The target is a copper amine oxidase-like N-terminal domain-containing protein from Paenibacillus, and the sequence used may represent just one domain of it.

Target sequence: MLKNKCLWGSILLMMGILIFNTTAVQAATPAKPREVKLEWNGTRLPQNGLLIGGNTMIPVVMLRDSIGMTLRYESGVKTYTLLQNDDQLDMIMSGSGVTMRLNNHQWNGPDAEVVNGRMYIPFAVLRDGFGYQSSWNAFQLKLNFAKKGIFLS

Starting minibinder, 91 residues: DKKVKDVDLNFIGGDGLESVHHVKKVELTYEENGETKKEVLKISKEDAKNPLIQKLIKQLAEAAQQGPEQVVEIFEVLKKALEELEKERQQ

Structure prediction before any mutation:
Amino acid sequence: MLKNKCLWGSILLMMGILIFNTTAVQAATPAKPREVKLEWNGTRLPQNGLLIGGNTMIPVVMLRDSIGMTLRYESGVKTYTLLQNDDQLDMIMSGSGVTMRLNNHQWNGPDAEVVNGRMYIPFAVLRDGFGYQSSWNAFQLKLNFAKKGIFLS
Amino acid sequence: DKKVKDVDLNFIGGDGLESVHHVKKVELTYEENGETKKEVLKISKEDAKNPLIQKLIKQLAEAAQQGPEQVVEIFEVLKKALEELEKERQQ
């Protein structure tokens, strides 16, 4: 009996059909970033994130103003520092972009972005560096996030 | 399929198409015959690393952006794939 091979064959066929259709639609999408609704502990935040390169990008000033993180700037080294409890993100401004260090380690995930004069960081920084978790609704383009240990829906 | 209405989809973990390996659960909510139903697929750490599972989660999220018609179909494919991986682990 080869039922496992038959099932995997069906799965591969379905993936092939779906991949073909999905790829064609994506090729027509404009470059303008889509906005992502942001919620913190289920409460709507006053600013939207941006969907850039498949990542939800969070406005840094909103983390200061709505979430209560500390944001510092040190002009001598052109570095913004985002702080919460014992966690730290350094955002080092250079000629061509922003280099990030998370808790004194080189950040190798998605880059920070500056859009219309506002700095955005990927949610991955909050997940990996500040202990946040998320619930992502792809229909509504909505991200709800909270500290690890708080239930999300 | 006209059988189901008010389809909604949540990914617990992840924050976009490039973070699907962080997804821990996929929650499908829909209305059938006046009843609200919820199906939950748990994604183990091992399955989240599997390239087939990651591709299916991406396709599911992409389909959700296009409308509800393909979402249920892709969800069922993901469900069966997870079941087969679990059977293989129990052998």

The site has two parts. In one, target residues Ser134 to Phe139 lie alongside the binder's first strand, while the binder loop that follows reaches target Gly54, Thr56 and Arg127. In the other, a largely hydrophobic target helix bearing Trp8, Ile11, Met14, Met15 and Leu18 meets the binder's second and third helices.

Each candidate is made from the working design, the best so far. All structures and outcomes are computational predictions, untested by experiment.

## Candidate 1

Under H22W/V71Y, predicted affinity falls sharply. In the starting binder, loop residue His22 hydrogen-bonds to target Arg127, and Val71 in the third helix rests against target Phe139. The variant cannot be placed reliably. Either larger ring might crowd its site, and neither mutation is kept.

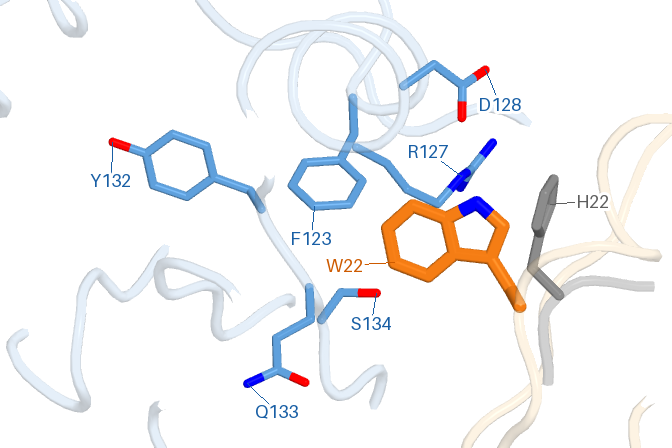
H22W overlaid on the earlier pose, with the old side chain gray, the new one orange, and target residues including Phe123 and Arg127 blue. Here and below, any dashes link polar atoms that lie close in one sampled model; the text goes by what most predictions agree on, which may be fewer bonds.

## Candidate 2

Comparing G16N/H22F/L52E/A81V with the working design, predicted binding strongly favors the working design. No dependable pose emerges. Binder Leu52 originally meets target Trp8, Ile11 and Met15, a nonpolar patch likely to disfavor glutamate. Binder Phe22 also cannot reproduce histidine's hydrogen bond, though neither effect is isolated.

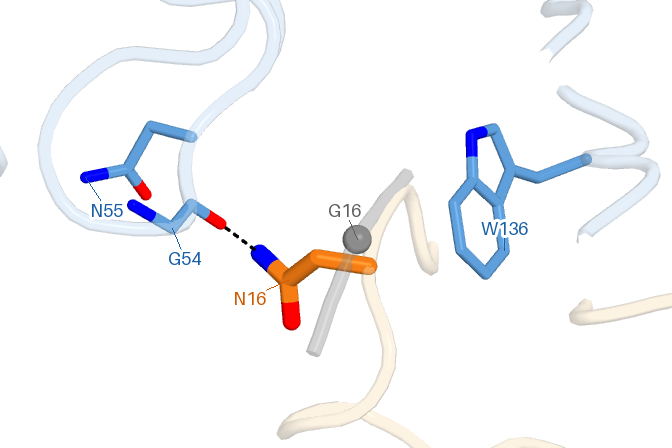
G16N beside target Gly54, Asn55 and Trp136.

## Candidate 3

Modelled binding after V77L/A81F remains comparable. In the third helix, binder position 77 exchanges target Ile11 and Met14 for Ile17, while position 81 leaves target Trp8 and only grazes Ser10. The larger hydrophobic residues appear to rearrange the helical contact without benefit, and the working design stands.

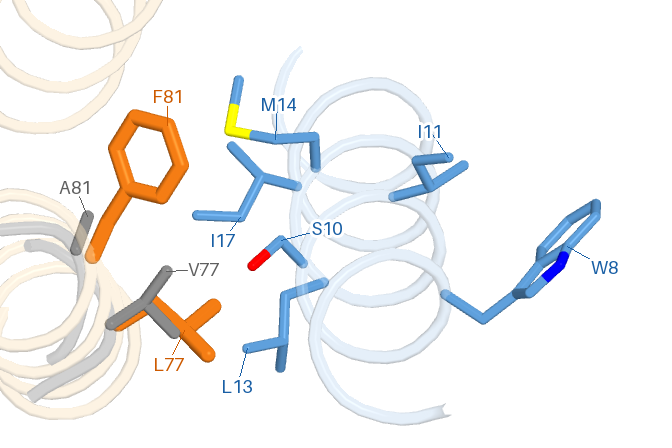
V77L/A81F with target Trp8, Ser10, Ile11, Met14 and Ile17.

## Candidate 4

Under D1E/N10S/G16N/A81V, computed affinity drops steeply. Binder Asp1 has no stable contact to lose, whereas Asn10 lies against target Asn137, Gly16 skims target Gly54 and Trp136, and Ala81 meets target Trp8. The variant has no trustworthy pose to show which change matters, and it is discarded.

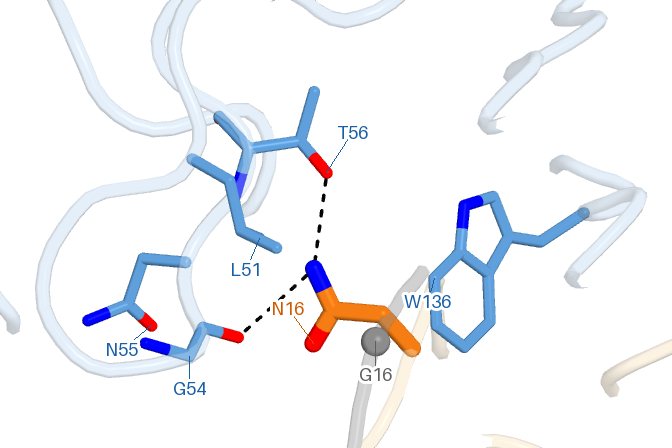
G16N among target Leu51, Gly54, Asn55, Thr56 and Trp136.

## Candidate 5

Between L17V/K55M/I74V/V77A and the working design, the predicted binding advantage goes to the working design. Binder Val17 preserves the backbone hydrogen bond to target Gly54. However, positions 55, 74 and 77 all disengage from the target helix, and binder Leu52 and Leu56 lose target Met15. The shortened side chains at 74 and 77 plausibly leave this hydrophobic surface underfilled.

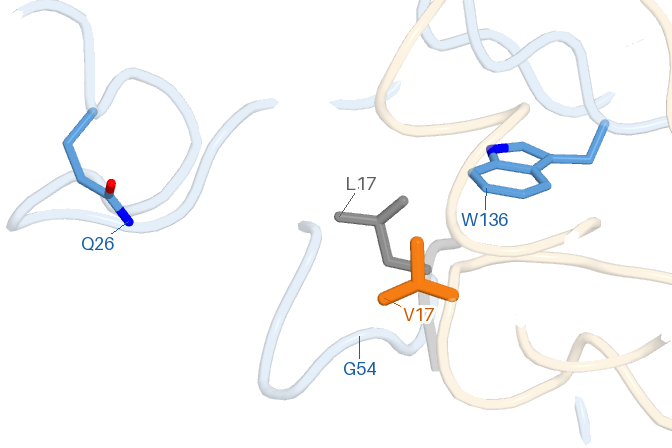
L17V near target Gln26, Gly54 and Trp136.

## Candidate 6

Predicted binding after N10F/G16S deteriorates greatly. An aromatic ring replaces the binder strand's asparagine next to target Asn137, and the loop loses a glycine, which can adopt backbone angles unfavorable to other residues. Either could matter, but the bound geometry is unresolved. The pair is dropped.

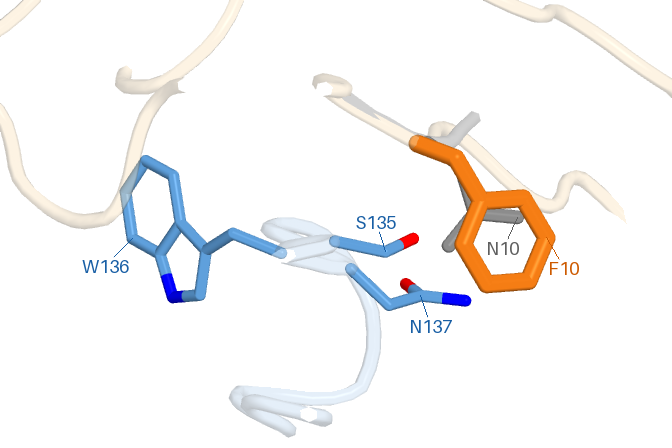
N10F alongside target Ser135, Trp136 and Asn137.

## Candidate 7

With G16I/L85Y, expected affinity moves far downward. Branched isoleucine may restrict the binder loop near target Gly54, while tyrosine enlarges a third-helix residue that sits against target Trp8. No reliable complex is available to test either idea, and the working design is unchanged.

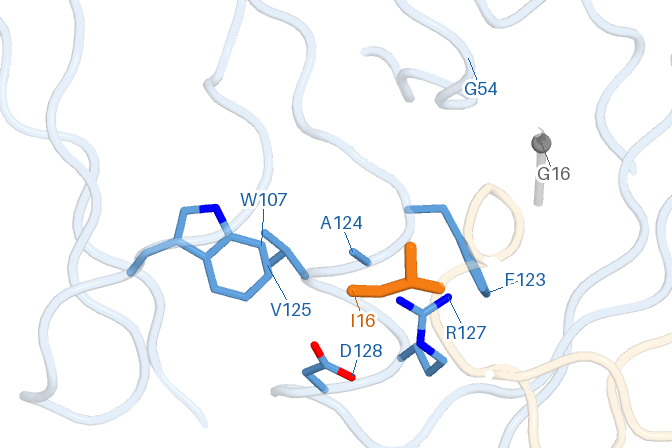
G16I superposed on the earlier pose, with target Gly54, Phe123 and Arg127.

## Candidate 8

Against V7Y/G16L/E18Y/E88V, the working design holds a large advantage in predicted binding. The mutations add bulk at binder Val7, beside target Phe139, and at Gly16 and Glu18, beside target Gly54. They also remove the binder Glu88 carboxylate that hydrogen-bonds to target Trp8. The variant's placement is too uncertain to describe new contacts.

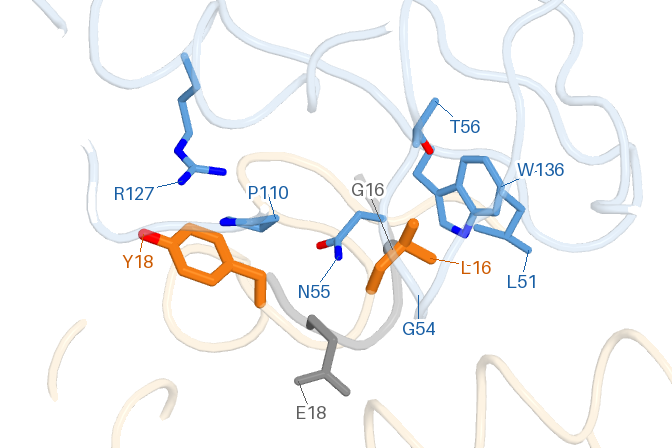
E18Y/G16L with target Leu51, Gly54, Asn55 and Trp136.

## Candidate 9

Computed binding after D8I/E84H weakens severely. Isoleucine cannot supply the side-chain hydrogen bond from binder Asp8 to target Asn137, and histidine alters a third-helix position lying against target Leu7 and Trp8. Without a credible pose, the cause remains open. Neither mutation is retained.

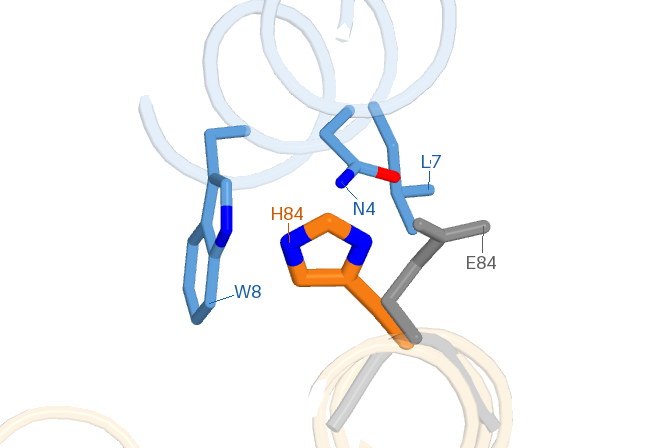
E84H near target Asn4, Leu7 and Trp8.

## Candidate 10

Under G14P/H22Y, predicted affinity declines sharply. The backbone of binder Gly14 originally hydrogen-bonds to target Ser134. Proline, being rigid and lacking an amide hydrogen, may disrupt that arrangement, while tyrosine may fit poorly beside target Arg127. The variant finds no well-defined position and is set aside.

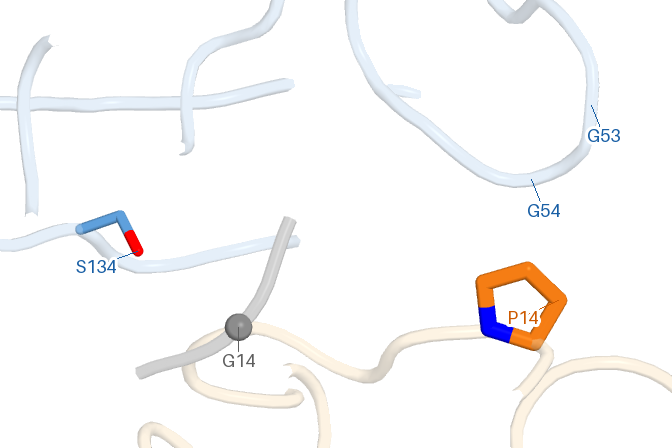
G14P overlaid on the earlier pose, with target Gly53, Gly54 and Ser134.

## Candidate 11

For V7I/G13Y/E18G/E62K versus the working design, modelled binding heavily favors the working design. Before mutation, binder Gly13 and Glu18 pair with the backbones of target Ser134 and Gly54, while binder Val7 and Glu62 touch target Phe139 and Thr22. Removing one glycine and adding another could reshape the loop, but no reliable pose confirms this.

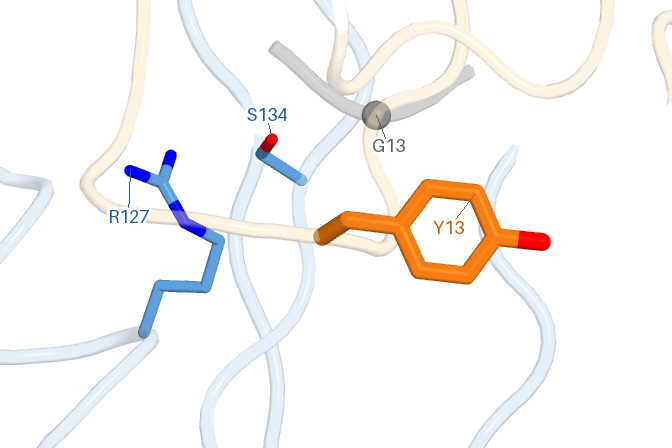
G13Y placed on the earlier pose, with target Arg127 and Ser134.

## Candidate 12

Predicted binding after L17V/A61K stays about the same. Binder Val17 keeps the backbone bond to target Gly54, while Lys61 in the second helix only brushes target Trp136, which alanine contacted more fully. Binder Gly14 gains a backbone bond to that tryptophan and Pro68 reaches target Phe139, but Asp15 loses target Leu143. Gains and losses may cancel, and the starting binder remains the working design.

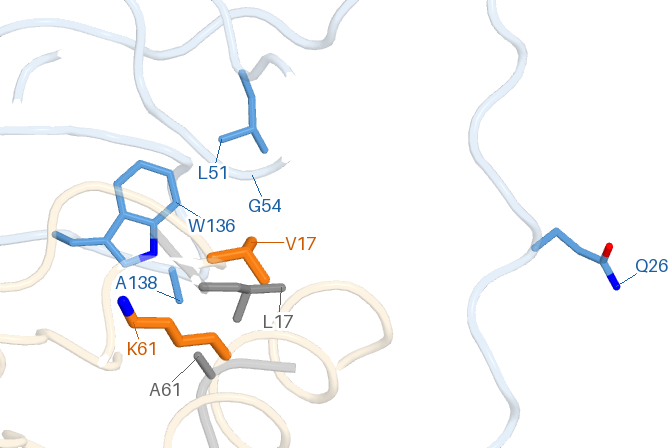
L17V/A61K with target Leu51, Gly54, Trp136 and Ala138.

## Candidate 13

Under L17P/Q66I, predicted affinity rises greatly. Binder position 17 gives up its backbone hydrogen bond to target Gly54, and the proline instead nestles against target Leu51, Gly54 and Trp136. Binder Ile66 touches target Val25 as glutamine did, and Asp8 gains a hydrogen bond to target Gln140. The proline ring may both fill a nonpolar recess and stiffen the loop, although its contribution is not isolated. This candidate becomes the working design.

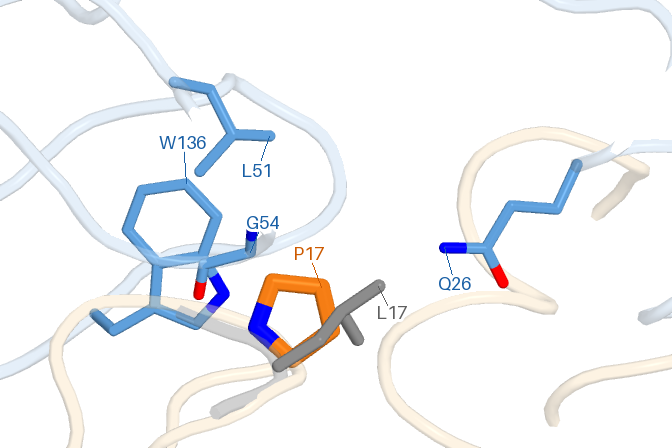
L17P with target Gln26, Leu51, Gly54 and Trp136.

## Candidate 14

Comparing K55A/I66K/G67E/E73K with the working design, predicted binding favors the variant. Binder Lys73 reaches target Met14, perhaps through its long aliphatic stem, where glutamate had no lasting contact. Binder position 66 shifts from target Val25 to Gln26, Glu67 lightly meets the target helix, and Ala55 retains little contact with target Met15. Binder Gln65 gains a hydrogen bond to the backbone of target Phe139, a residue that binder Pro68 now also contacts. Credit cannot be apportioned, and all four mutations are carried forward.

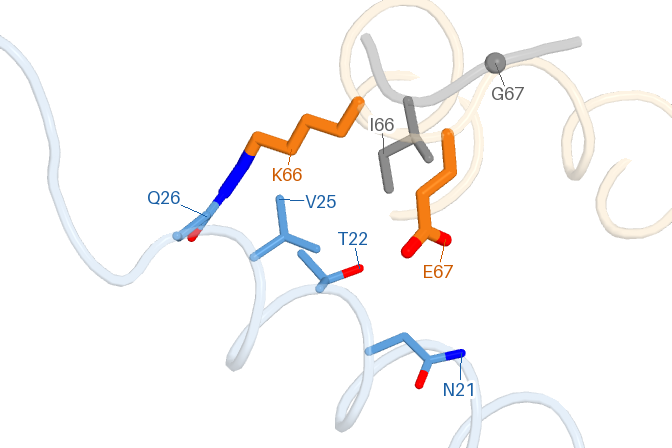
I66K/G67E beside target Asn21, Thr22, Val25 and Gln26.

## Candidate 15

Modelled binding after G14P/P17D deteriorates drastically. Proline again replaces the binder glycine that bonds to target Ser134, and a charged aspartate replaces the ring seated against target Leu51 and Trp136. Both could destabilize the loop's fit, but the variant cannot be positioned with confidence. It is not adopted.

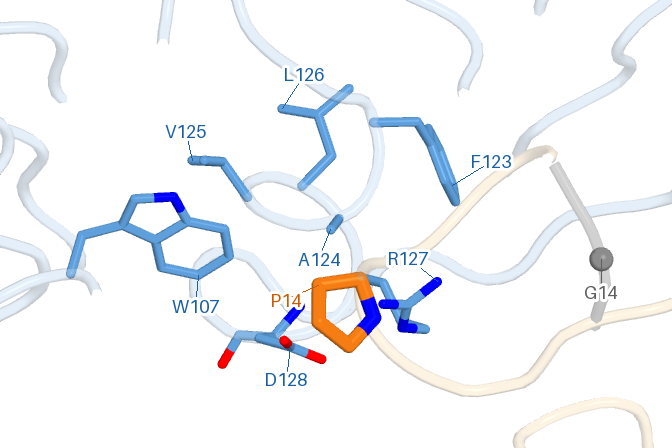
G14P superposed on the earlier pose, with target Trp107, Phe123 and Arg127.

## Candidate 16

With G16N/L85M, computed affinity falls steeply. Where glycine made only glancing contact, binder Asn16 hydrogen-bonds to the backbone of target Gly54 and touches Asn55. However, binder Asp15 loses its backbone pairing with target Thr56, and Pro17 leaves target Leu51 and Gly54. Binder position 85 also loses target Trp8, although Leu52 gains target Ile11. The new loop contacts seem to displace more valuable ones, and the working design stands.

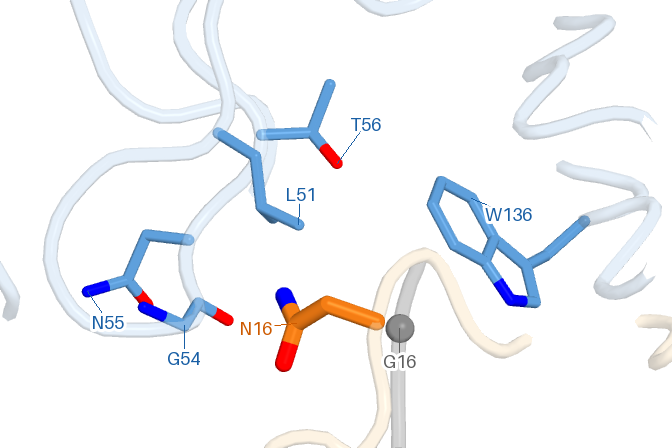
G16N with target Leu51, Gly54, Asn55 and Thr56.

## Candidate 17

Between I12K/L52F/Q59D/E67D and the working design, predicted binding favors the working design. Binder Lys12 hydrogen-bonds to target Ser135, which isoleucine simply touched, and Phe52 keeps target Leu12 and Met15 but loses Trp8. The shorter binder Asp59 and Asp67 reduce already faint contacts. Binder Asp15 also trades backbone pairing with target Thr56 for side-chain contacts, and Pro17 loses target Leu51, suggesting a less favorably seated loop.

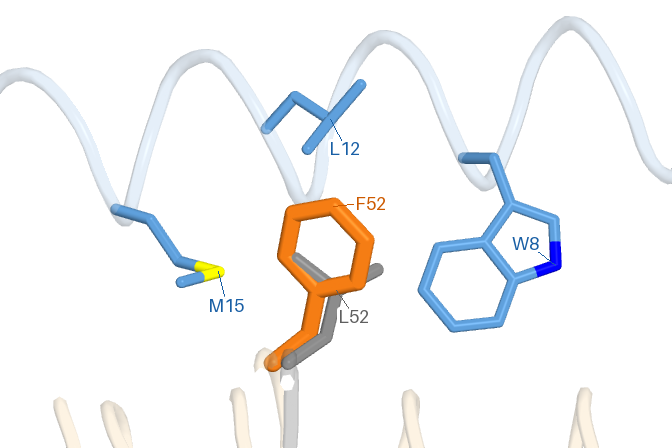
L52F with target Trp8, Leu12 and Met15.

## Candidate 18

Expected binding after P17L/E18K/E67G/K73E worsens greatly. Binder Leu17 recovers the backbone bond to target Gly54 but lacks proline's nonpolar contacts, while Lys18 keeps its own backbone bond and adds target Asn55. Binder Gly67 makes no stable contact, Glu73 loses target Met14, and Gln65 loses its bonds to the backbone of target Ala138 and Phe139. Three of these mutations reverse accepted ones, which is consistent with their joint value. None is kept.

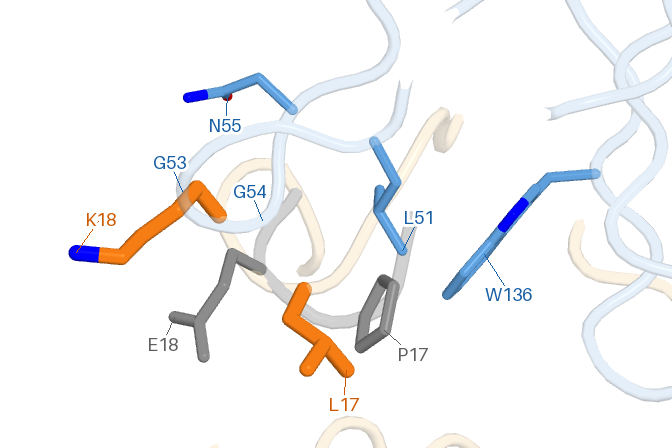
E18K/P17L with target Leu51, Gly54, Asn55 and Trp136.

## The resulting design

The best design overall is candidate 14. It carries L17P/K55A/Q66K/G67E/E73K relative to the start and is predicted to bind far better, with a confidently modelled interface.

Final sequence: DKKVKDVDLNFIGGDGPESVHHVKKVELTYEENGETKKEVLKISKEDAKNPLIQALIKQLAEAAQKEPEQVVKIFEVLKKALEELEKERQQ

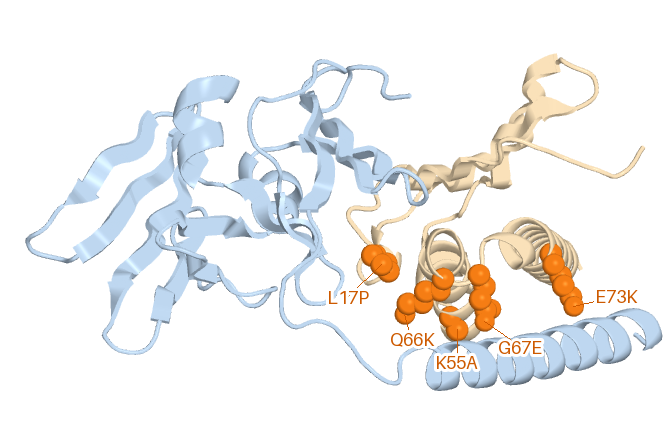
The whole final complex, with the target pale blue, the binder pale orange, and side chains that differ from the start as orange spheres.

The predictions favor a binder whose strand and loop pair with the target backbone: Leu9, Phe11, Gly13, Asp15 and Glu18 bond to target Ala138, Trp136, Ser134, Thr56 and Gly54, respectively. Polar side chains support this framework, with binder Asp8 bonding to target Asn137 and Gln140, and target Arg127 receiving a salt bridge from binder Asp15 and a hydrogen bond from His22. At binder position 17, proline against target Leu51 and Trp136 appears preferable to leucine.

The favored design also covers target Phe139 with nonpolar Val7, Leu9, Ala64, Pro68 and Val71, while binder Gln65 bonds to the nearby backbone. The target helix is met by hydrophobic binder residues at 52, 56, 74, 77 and 85, flanked by Lys73 and Glu88.

The predictions argue against replacing binder glycines 13, 14 and especially 16, putting larger aromatics at 22, removing the Asp8 carboxylate, or shrinking or charging the hydrophobic helical face. Because every candidate combines mutations, these position-specific preferences remain inferences.